# Side-chain swaps in a minibinder for a FadR family regulator

The target is a DNA-binding FadR family transcriptional regulator from Eubacteriales.

Target sequence: MEFKKLNAPTLKELFVKELESQILSGRLPIGTRLPPERELAATMQISRTVVNEGVIALAEKGFLDIRQRQGIFIADYRKEGTMDTFLSIVNYNGGVLRKEEIRSILELRIALDTLAIDLGSKDITDSELSELRSLTEAIGRASCAQDAAESAFDFHHHLALFSGNTLLPLIFRSFKSLTCTLWLRFCDLYGIPALYENTNELCTMIEERNFKGAGDYLKRSLSESIDGHREIYY

Starting binder sequence: GDEEEEEEAIEFFLEAFQALMEIREQLNNGTVDPDEGLKKLEEYKKRKEKYKDAPFADFFGEELEEVMAALQRLKELRARHAAEQ

Folding the sequences together gives this model.
Amino acid sequence: MEFKKLNAPTLKELFVKELESQILSGRLPIGTRLPPERELAATMQISRTVVNEGVIALAEKGFLDIRQRQGIFIADYRKEGTMDTFLSIVNYNGGVLRKEEIRSILELRIALDTLAIDLGSKDITDSELSELRSLTEAIGRASCAQDAAESAFDFHHHLALFSGNTLLPLIFRSFKSLTCTLWLRFCDLYGIPALYENTNELCTMIEERNFKGAGDYLKRSLSESIDGHREIYY
Amino acid sequence: GDEEEEEEAIEFFLEAFQALMEIREQLNNGTVDPDEGLKKLEEYKKRKEKYKDAPFADFFGEELEEVMAALQRLKELRARHAAEQ
């Protein structure tokens, strides 16, 4: 007897994805009241059970506000959401992120990497600098974009570890899939040597203890991916 | 009748959305061949016309076009980079 991999989406998943798309695109504006669940079920030709389960799932993700006796409303997920809401948004389309989401990720990365560099500046040791250099050189030696992206992640994760802030490494780890996707795009478009160049410049400034320059360089280099010659939108 | 057509449409969109999700995962992994992806999605683009009035049709159509645009943009950026070498 053989068992095959079960990857097919369920009707609940399809319903959830459609409503997420309508909410994120603005076709269902924040504050709008959804039709009653029975009406949604009839319109979409799915069971009331599927609709109810999907509505509960969307409310748990911060996209819907179930108001007893008043109905179901589109929540302001930016105010009511959590990290899981954000991860749901960015994982929703896989490798097809909207420009605004990529920009938000890169802006957040600038802030967090800069904080890591600043917090670590007092206490970073020669041993820790050697680890950063080793990770930088691993990027340059990478045989594929995936390996280069993993090494780039490890570089920034080690910056967070060396900062002494207990939350930064956890936050960087939570975003690993997203940041690796963006580095894969960068390498696919501009080459591993370009990623190495960026990381090497940053590493060199840190080795010289030019922490302000490192932060400024990081901001410039990531800004080029947002609005410059090295955009990564596709 | 109509029940069979509704079931057929749902089965189509479940199959089609799975294919779309697989291509999105390939974009994330850097393993996508954009020509193969576009060819596969063009086939779904033709097949979806049978179900244009069914639930999920507009949603799938929008998602399909977004992923096809991403694949096409990837081809363009790769060609630009290759020309600069």

All structures and binding outcomes here come from computed models of the complex, not from measurements.

## The third helix and the end of the first

The first mutant carries two binder swaps, F59→Y and R78→Y, both in the third helix. F59 rests against target L14, K17, E18 and S21, while R78 forms a salt bridge with target D188. Compared with the starting design, the pair produces much looser predicted binding. The model cannot place this mutant reliably. A poorly accommodated hydroxyl at 59 or the lost charge at 78 could be responsible.

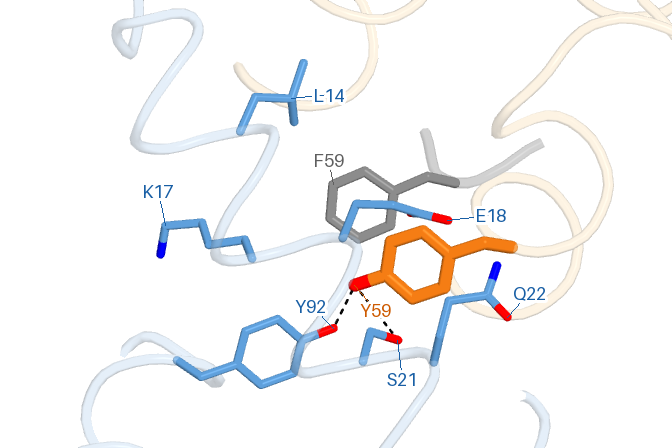
F59→Y beside target L14, K17, E18 and S21, with the old side chain gray, the new one orange and target residues blue. Each close-up shows one of several predicted models, with close polar atoms joined by dashes; only those that persist from model to model count as bonds in the text.

Next come N28→K and L74→K. In the first helix, N28 hydrogen-bonds to the backbone of target G95 and touches T181; in the third, L74 meets target L189 and Y234. Given these swaps, the mutant is expected to fall short of the starting design. Its position on the target is uncertain, and the two lysines' effects cannot be separated here.

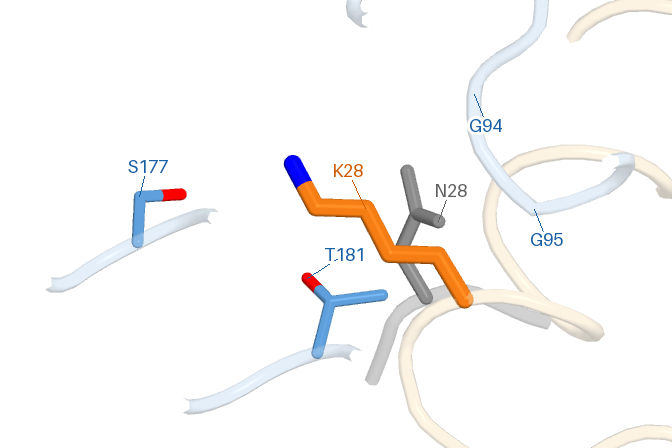
N28→K beside target G94, G95, S177 and T181.

Another mutant combines R24→K and E62→W. R24, in the first helix, lies against target loop residues G94 and V96, and E62, in the third, forms a salt bridge with target R27. Once both swaps are in, predicted affinity is higher, and they are carried forward. K24 adds target G95 to its contacts, while W62 covers target Q22 and R27. The broad ring may more than repay the lost salt bridge, but neither swap is tested alone.

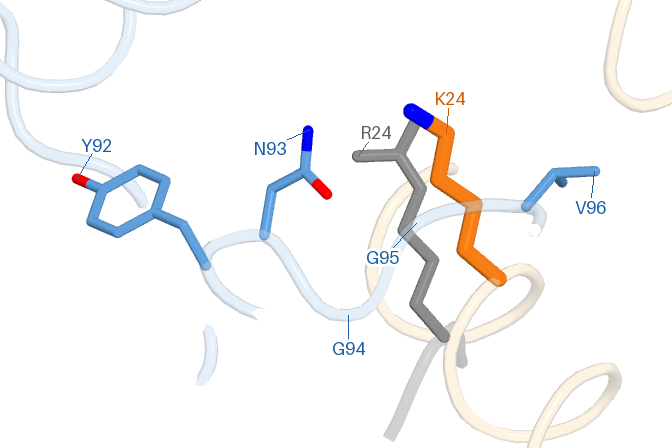
R24→K along the target stretch from Y92 to V96.

## The binder's loop and the contacts near target V96

P55→T changes a binder loop residue that touches target M44 and Q45. Modelled binding goes down, so proline stays. Threonine gains a hydrogen bond to the backbone of target M44, but neighbouring binder F56 loses target M44 and I46. Proline's rigidity probably helps hold that aromatic ring in place.

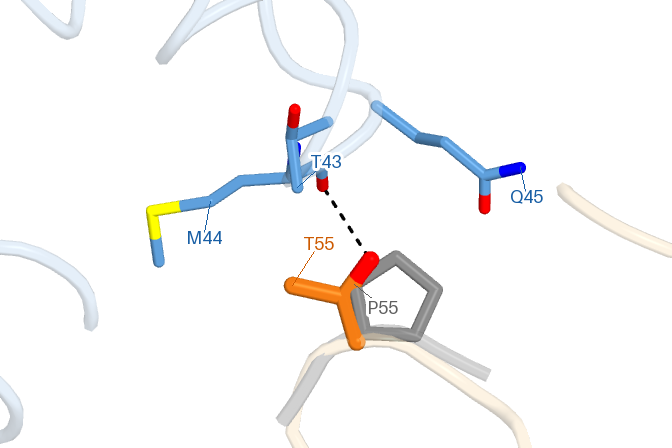
P55→T beside target T43, M44 and Q45.

K24→M and A70→I alter two binder residues that touch target V96, with K24 also reaching G94 and G95. Against the best design so far, they produce looser predicted binding and are dropped. M24 contacts target N93 and V96, while I70, in the third helix, meets target Y234 instead of V96. Losing the charge at 24 or adding bulk at 70 may spoil the fit to this loop.

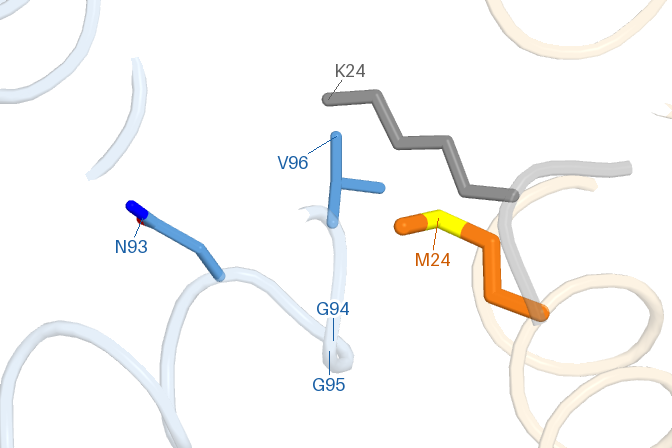
K24→M beside target N93, G94, G95 and V96.

F56→E replaces the binder loop's ring, which sits against target L14, M44 and I46. This mutant is expected to fall far short of the best design so far. No dependable arrangement of the complex emerges. The likely cause is that a carboxylate, which needs water or polar partners, is a poor match for three hydrophobic side chains.

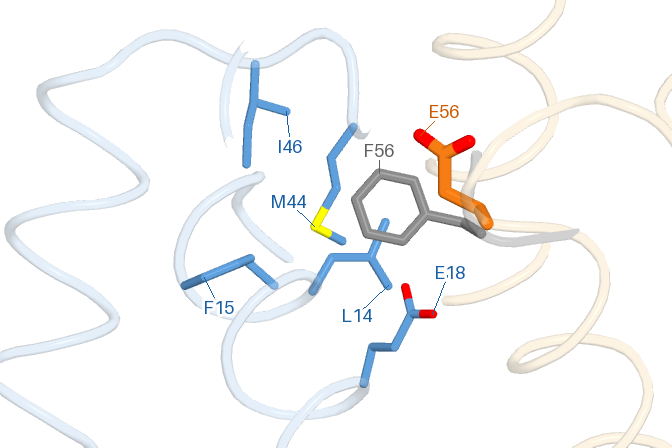
F56→E, with the mutant laid onto the earlier design's pose, near target L14, F15, M44 and I46.

N28→K now appears alone. At this stage, binder N28 touches target T181 and hydrogen-bonds to target R185 and the G95 backbone. With lysine in place, computed affinity is higher, and the swap is kept. K28 lies against target G94 and T181 and hydrogen-bonds to S177, while binder K24 gains a backbone-to-backbone hydrogen bond with target G95. The longer side chain may let the helix settle against the loop. This also casts suspicion on L74→K in the earlier pair, although the surrounding sequence differs.

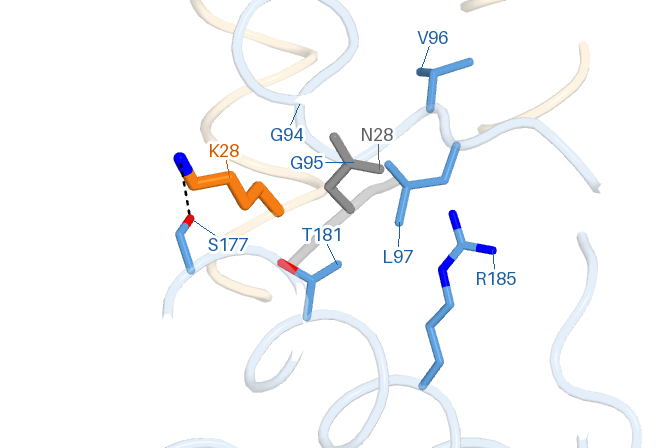
N28→K among target G94, G95, S177, T181 and R185.

F13→N, K24→R and K28→A all fall in the first helix. F13 has no stable target partner, K24 engages target N93, G95 and V96, and K28 reaches target G94, S177 and T181. Predicted binding goes down sharply, and none of the swaps is kept. The model finds no trustworthy placement. Alanine cannot make the side-chain bond to target S177, and losing F13 might disturb the binder's own packing, but the blame cannot be assigned.

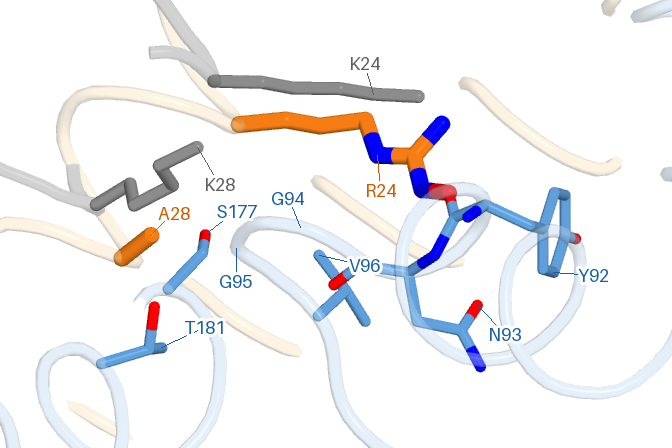
K24→R and K28→A beside target Y92 through V96, S177 and T181.

F56→D comes with L74→M. Binder F56 currently touches target L14 and M44, and L74 touches target Y234. Relative to the best design so far, the pair produces far looser modelled binding. M74 still reaches target Y234, but D56 has no lasting contact, and binder P55 loses target M44. As with glutamate, an acid facing the hydrophobic patch is the likelier problem.

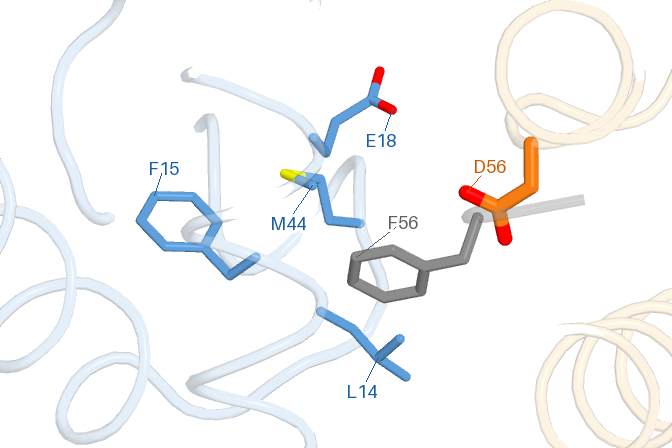
F56→D near target L14, F15, E18 and M44.

## Along the first helix

N29→Q lengthens a binder residue that only grazes target Q146 and L184. Given this swap, the mutant is expected to bind less well than the best design so far. Glutamine brushes the same two residues, and the contacts do not explain the decline.

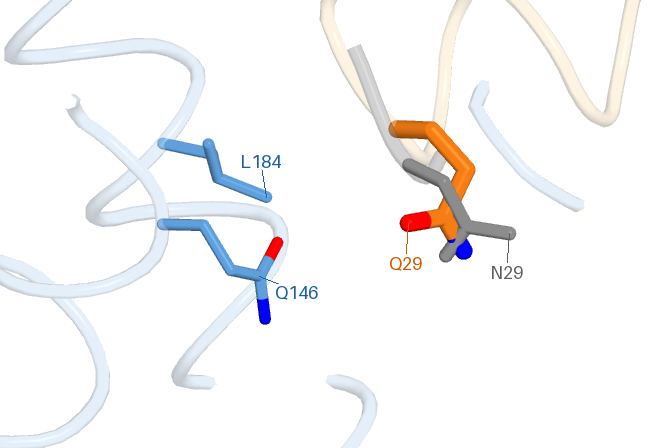
N29→Q near target Q146 and L184.

F17→Y adds a hydroxyl to a binder ring that contacts target L14. Once it is there, predicted affinity is lower, so phenylalanine stays. Y17 touches target P9 as well as L14, but binder Q18 loses target A8 and binder K24 loses target N93. Making room for the hydroxyl may shift the helix at its neighbours' expense.

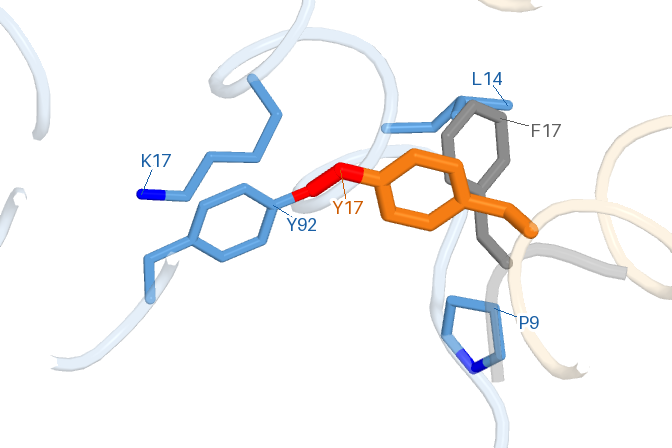
F17→Y among target P9, L14, K17 and Y92.

I10→Q puts a polar side chain where the binder leans on target L11. Computed binding goes up, and the swap is carried forward. Q10 retains that contact and adds a hydrogen bond to the backbone of target Q45. Glutamine seems to do two jobs, supplying carbon atoms for packing and an amide for the polar backbone.

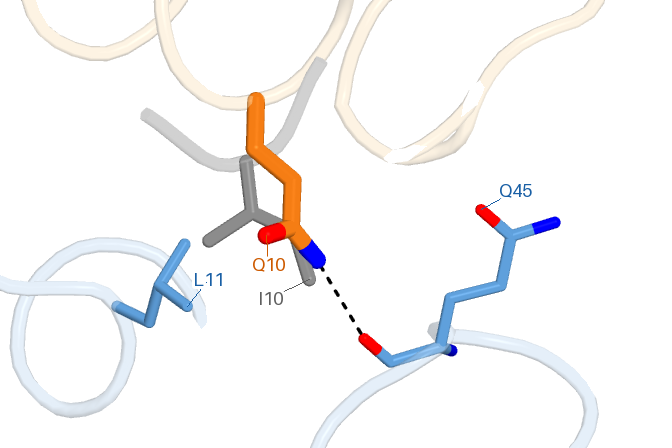
I10→Q beside target L11 and Q45.

The next mutant joins E6→R and K24→R to F60→I in the third helix. E6 touches target Q45, K24 meets target N93 and shares a backbone hydrogen bond with G95, and F60 has no consistent target contact. Together they produce tighter predicted binding than the best design so far, and all three are kept.

R6 still touches target Q45, and I60 only skims target L14. R24 keeps the lysine's contacts, adds target Y92 and V96, and hydrogen-bonds to the N93 backbone. Binder F17 also gains target P9, K17 and Y92. Arginine's extra hydrogen-bond donors may help, but the credit belongs to the group, especially as earlier designs with R24 are predicted to bind less well than relatives with K24.

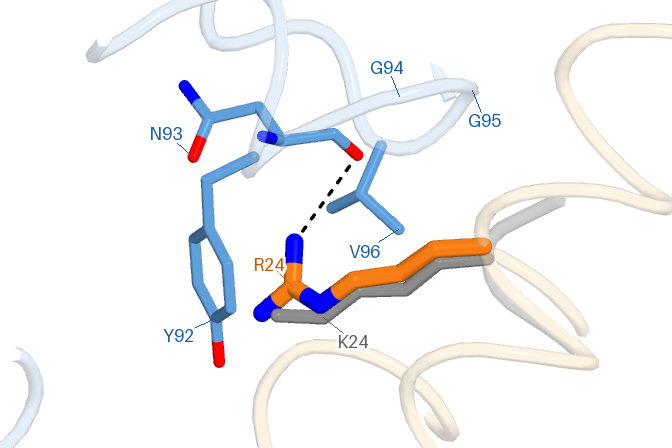
K24→R beside target Y92, N93, G94, G95 and V96.

## Around target P9, Y234 and Y190

M21→L is paired with L74→F. In the first helix, M21 makes only glancing contact with target L6, P9 and Y92, while binder L74 rests on target Y234. The mutant is expected to roughly equal the best design so far and is not adopted. L21 sits more firmly against target P9 and Y92, and F74 keeps Y234. Losses elsewhere, including the salt bridge from binder R73 to target E231, may cancel any gain.

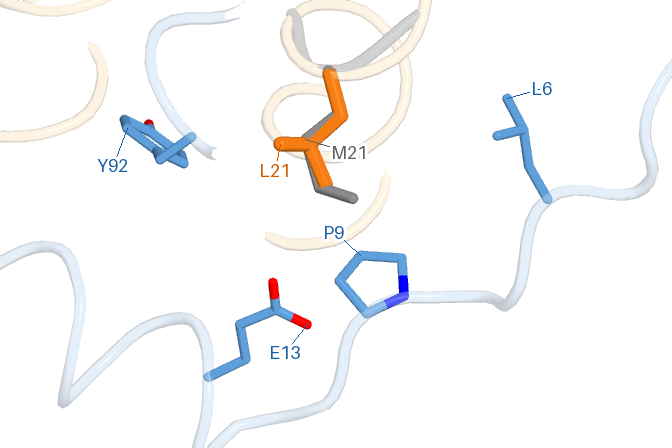
M21→L near target L6, P9, E13 and Y92.

H81→Y changes a residue near the end of the third helix that touches target L189 and Y190 and hydrogen-bonds to the L189 backbone. With tyrosine in the sequence, predicted affinity is essentially unchanged, and histidine stays. Y81 touches the same pair and bonds to the backbone of target Y190 instead, so one polar ring apparently stands in for the other.

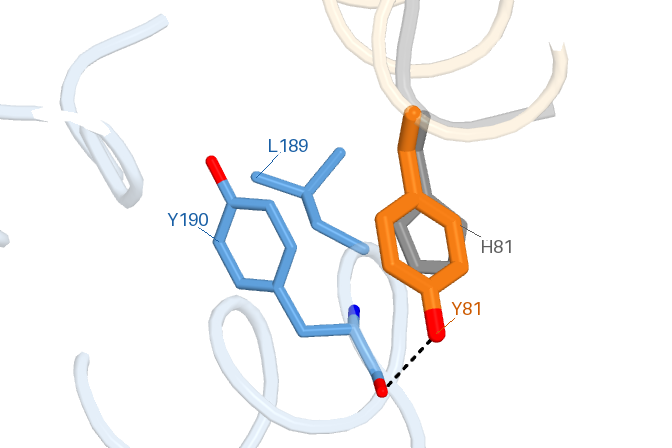
H81→Y beside target L189 and Y190.

## The whole interface

The best design overall is: GDEEEREEAQEFFLEAFQALMEIREQLKNGTVDPDEGLKKLEEYKKRKEKYKDAPFADFIGWELEEVMAALQRLKELRARHAAEQ

It carries E6→R, I10→Q, N28→K, F60→I and E62→W, with position 24 back at its starting arginine. Its interface is modelled with confidence, and it is predicted to bind far better than the starting design.

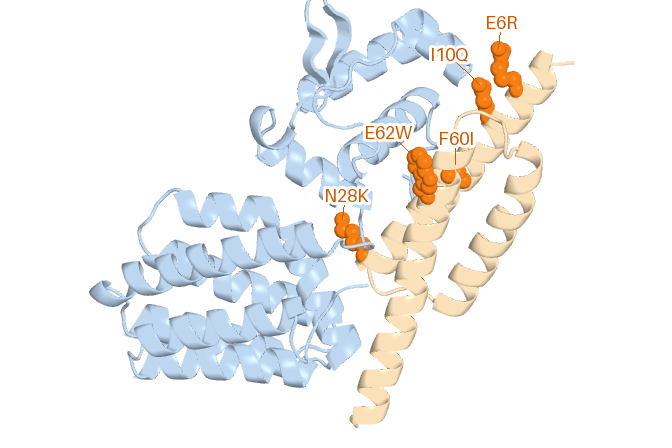
The final complex, with the target pale blue, the binder pale orange and side chains that differ from the start as orange spheres.

The predictions favor a hydrophobic centre. Binder F56 covers target L14, F15, M44 and I46, probably steadied by P55, while binder F17 and F59 also converge on target L14. Further along, binder L74 and L77 rest on target Y234.

Around these patches, the favored side chains are long and can both pack and hydrogen-bond: Q10 at target L11 and Q45, K28 at target S177, and arginine or lysine at 24, depending on context, along target N93 to V96. The best model also places W62 against target Q22 and R27, and pairs binder R73 and R80 with target E231 and binder R78 with target D188, though none is tested alone. Position 81 accepts histidine or tyrosine.

The predictions argue most clearly against an acid at binder position 56. They also disfavor threonine at 55, tyrosine at 17 and glutamine at 29, and, less certainly, lysine at 74. The combinations of F59→Y with R78→Y, K24→M with A70→I, and F13→N with K24→R and K28→A are disfavored as groups.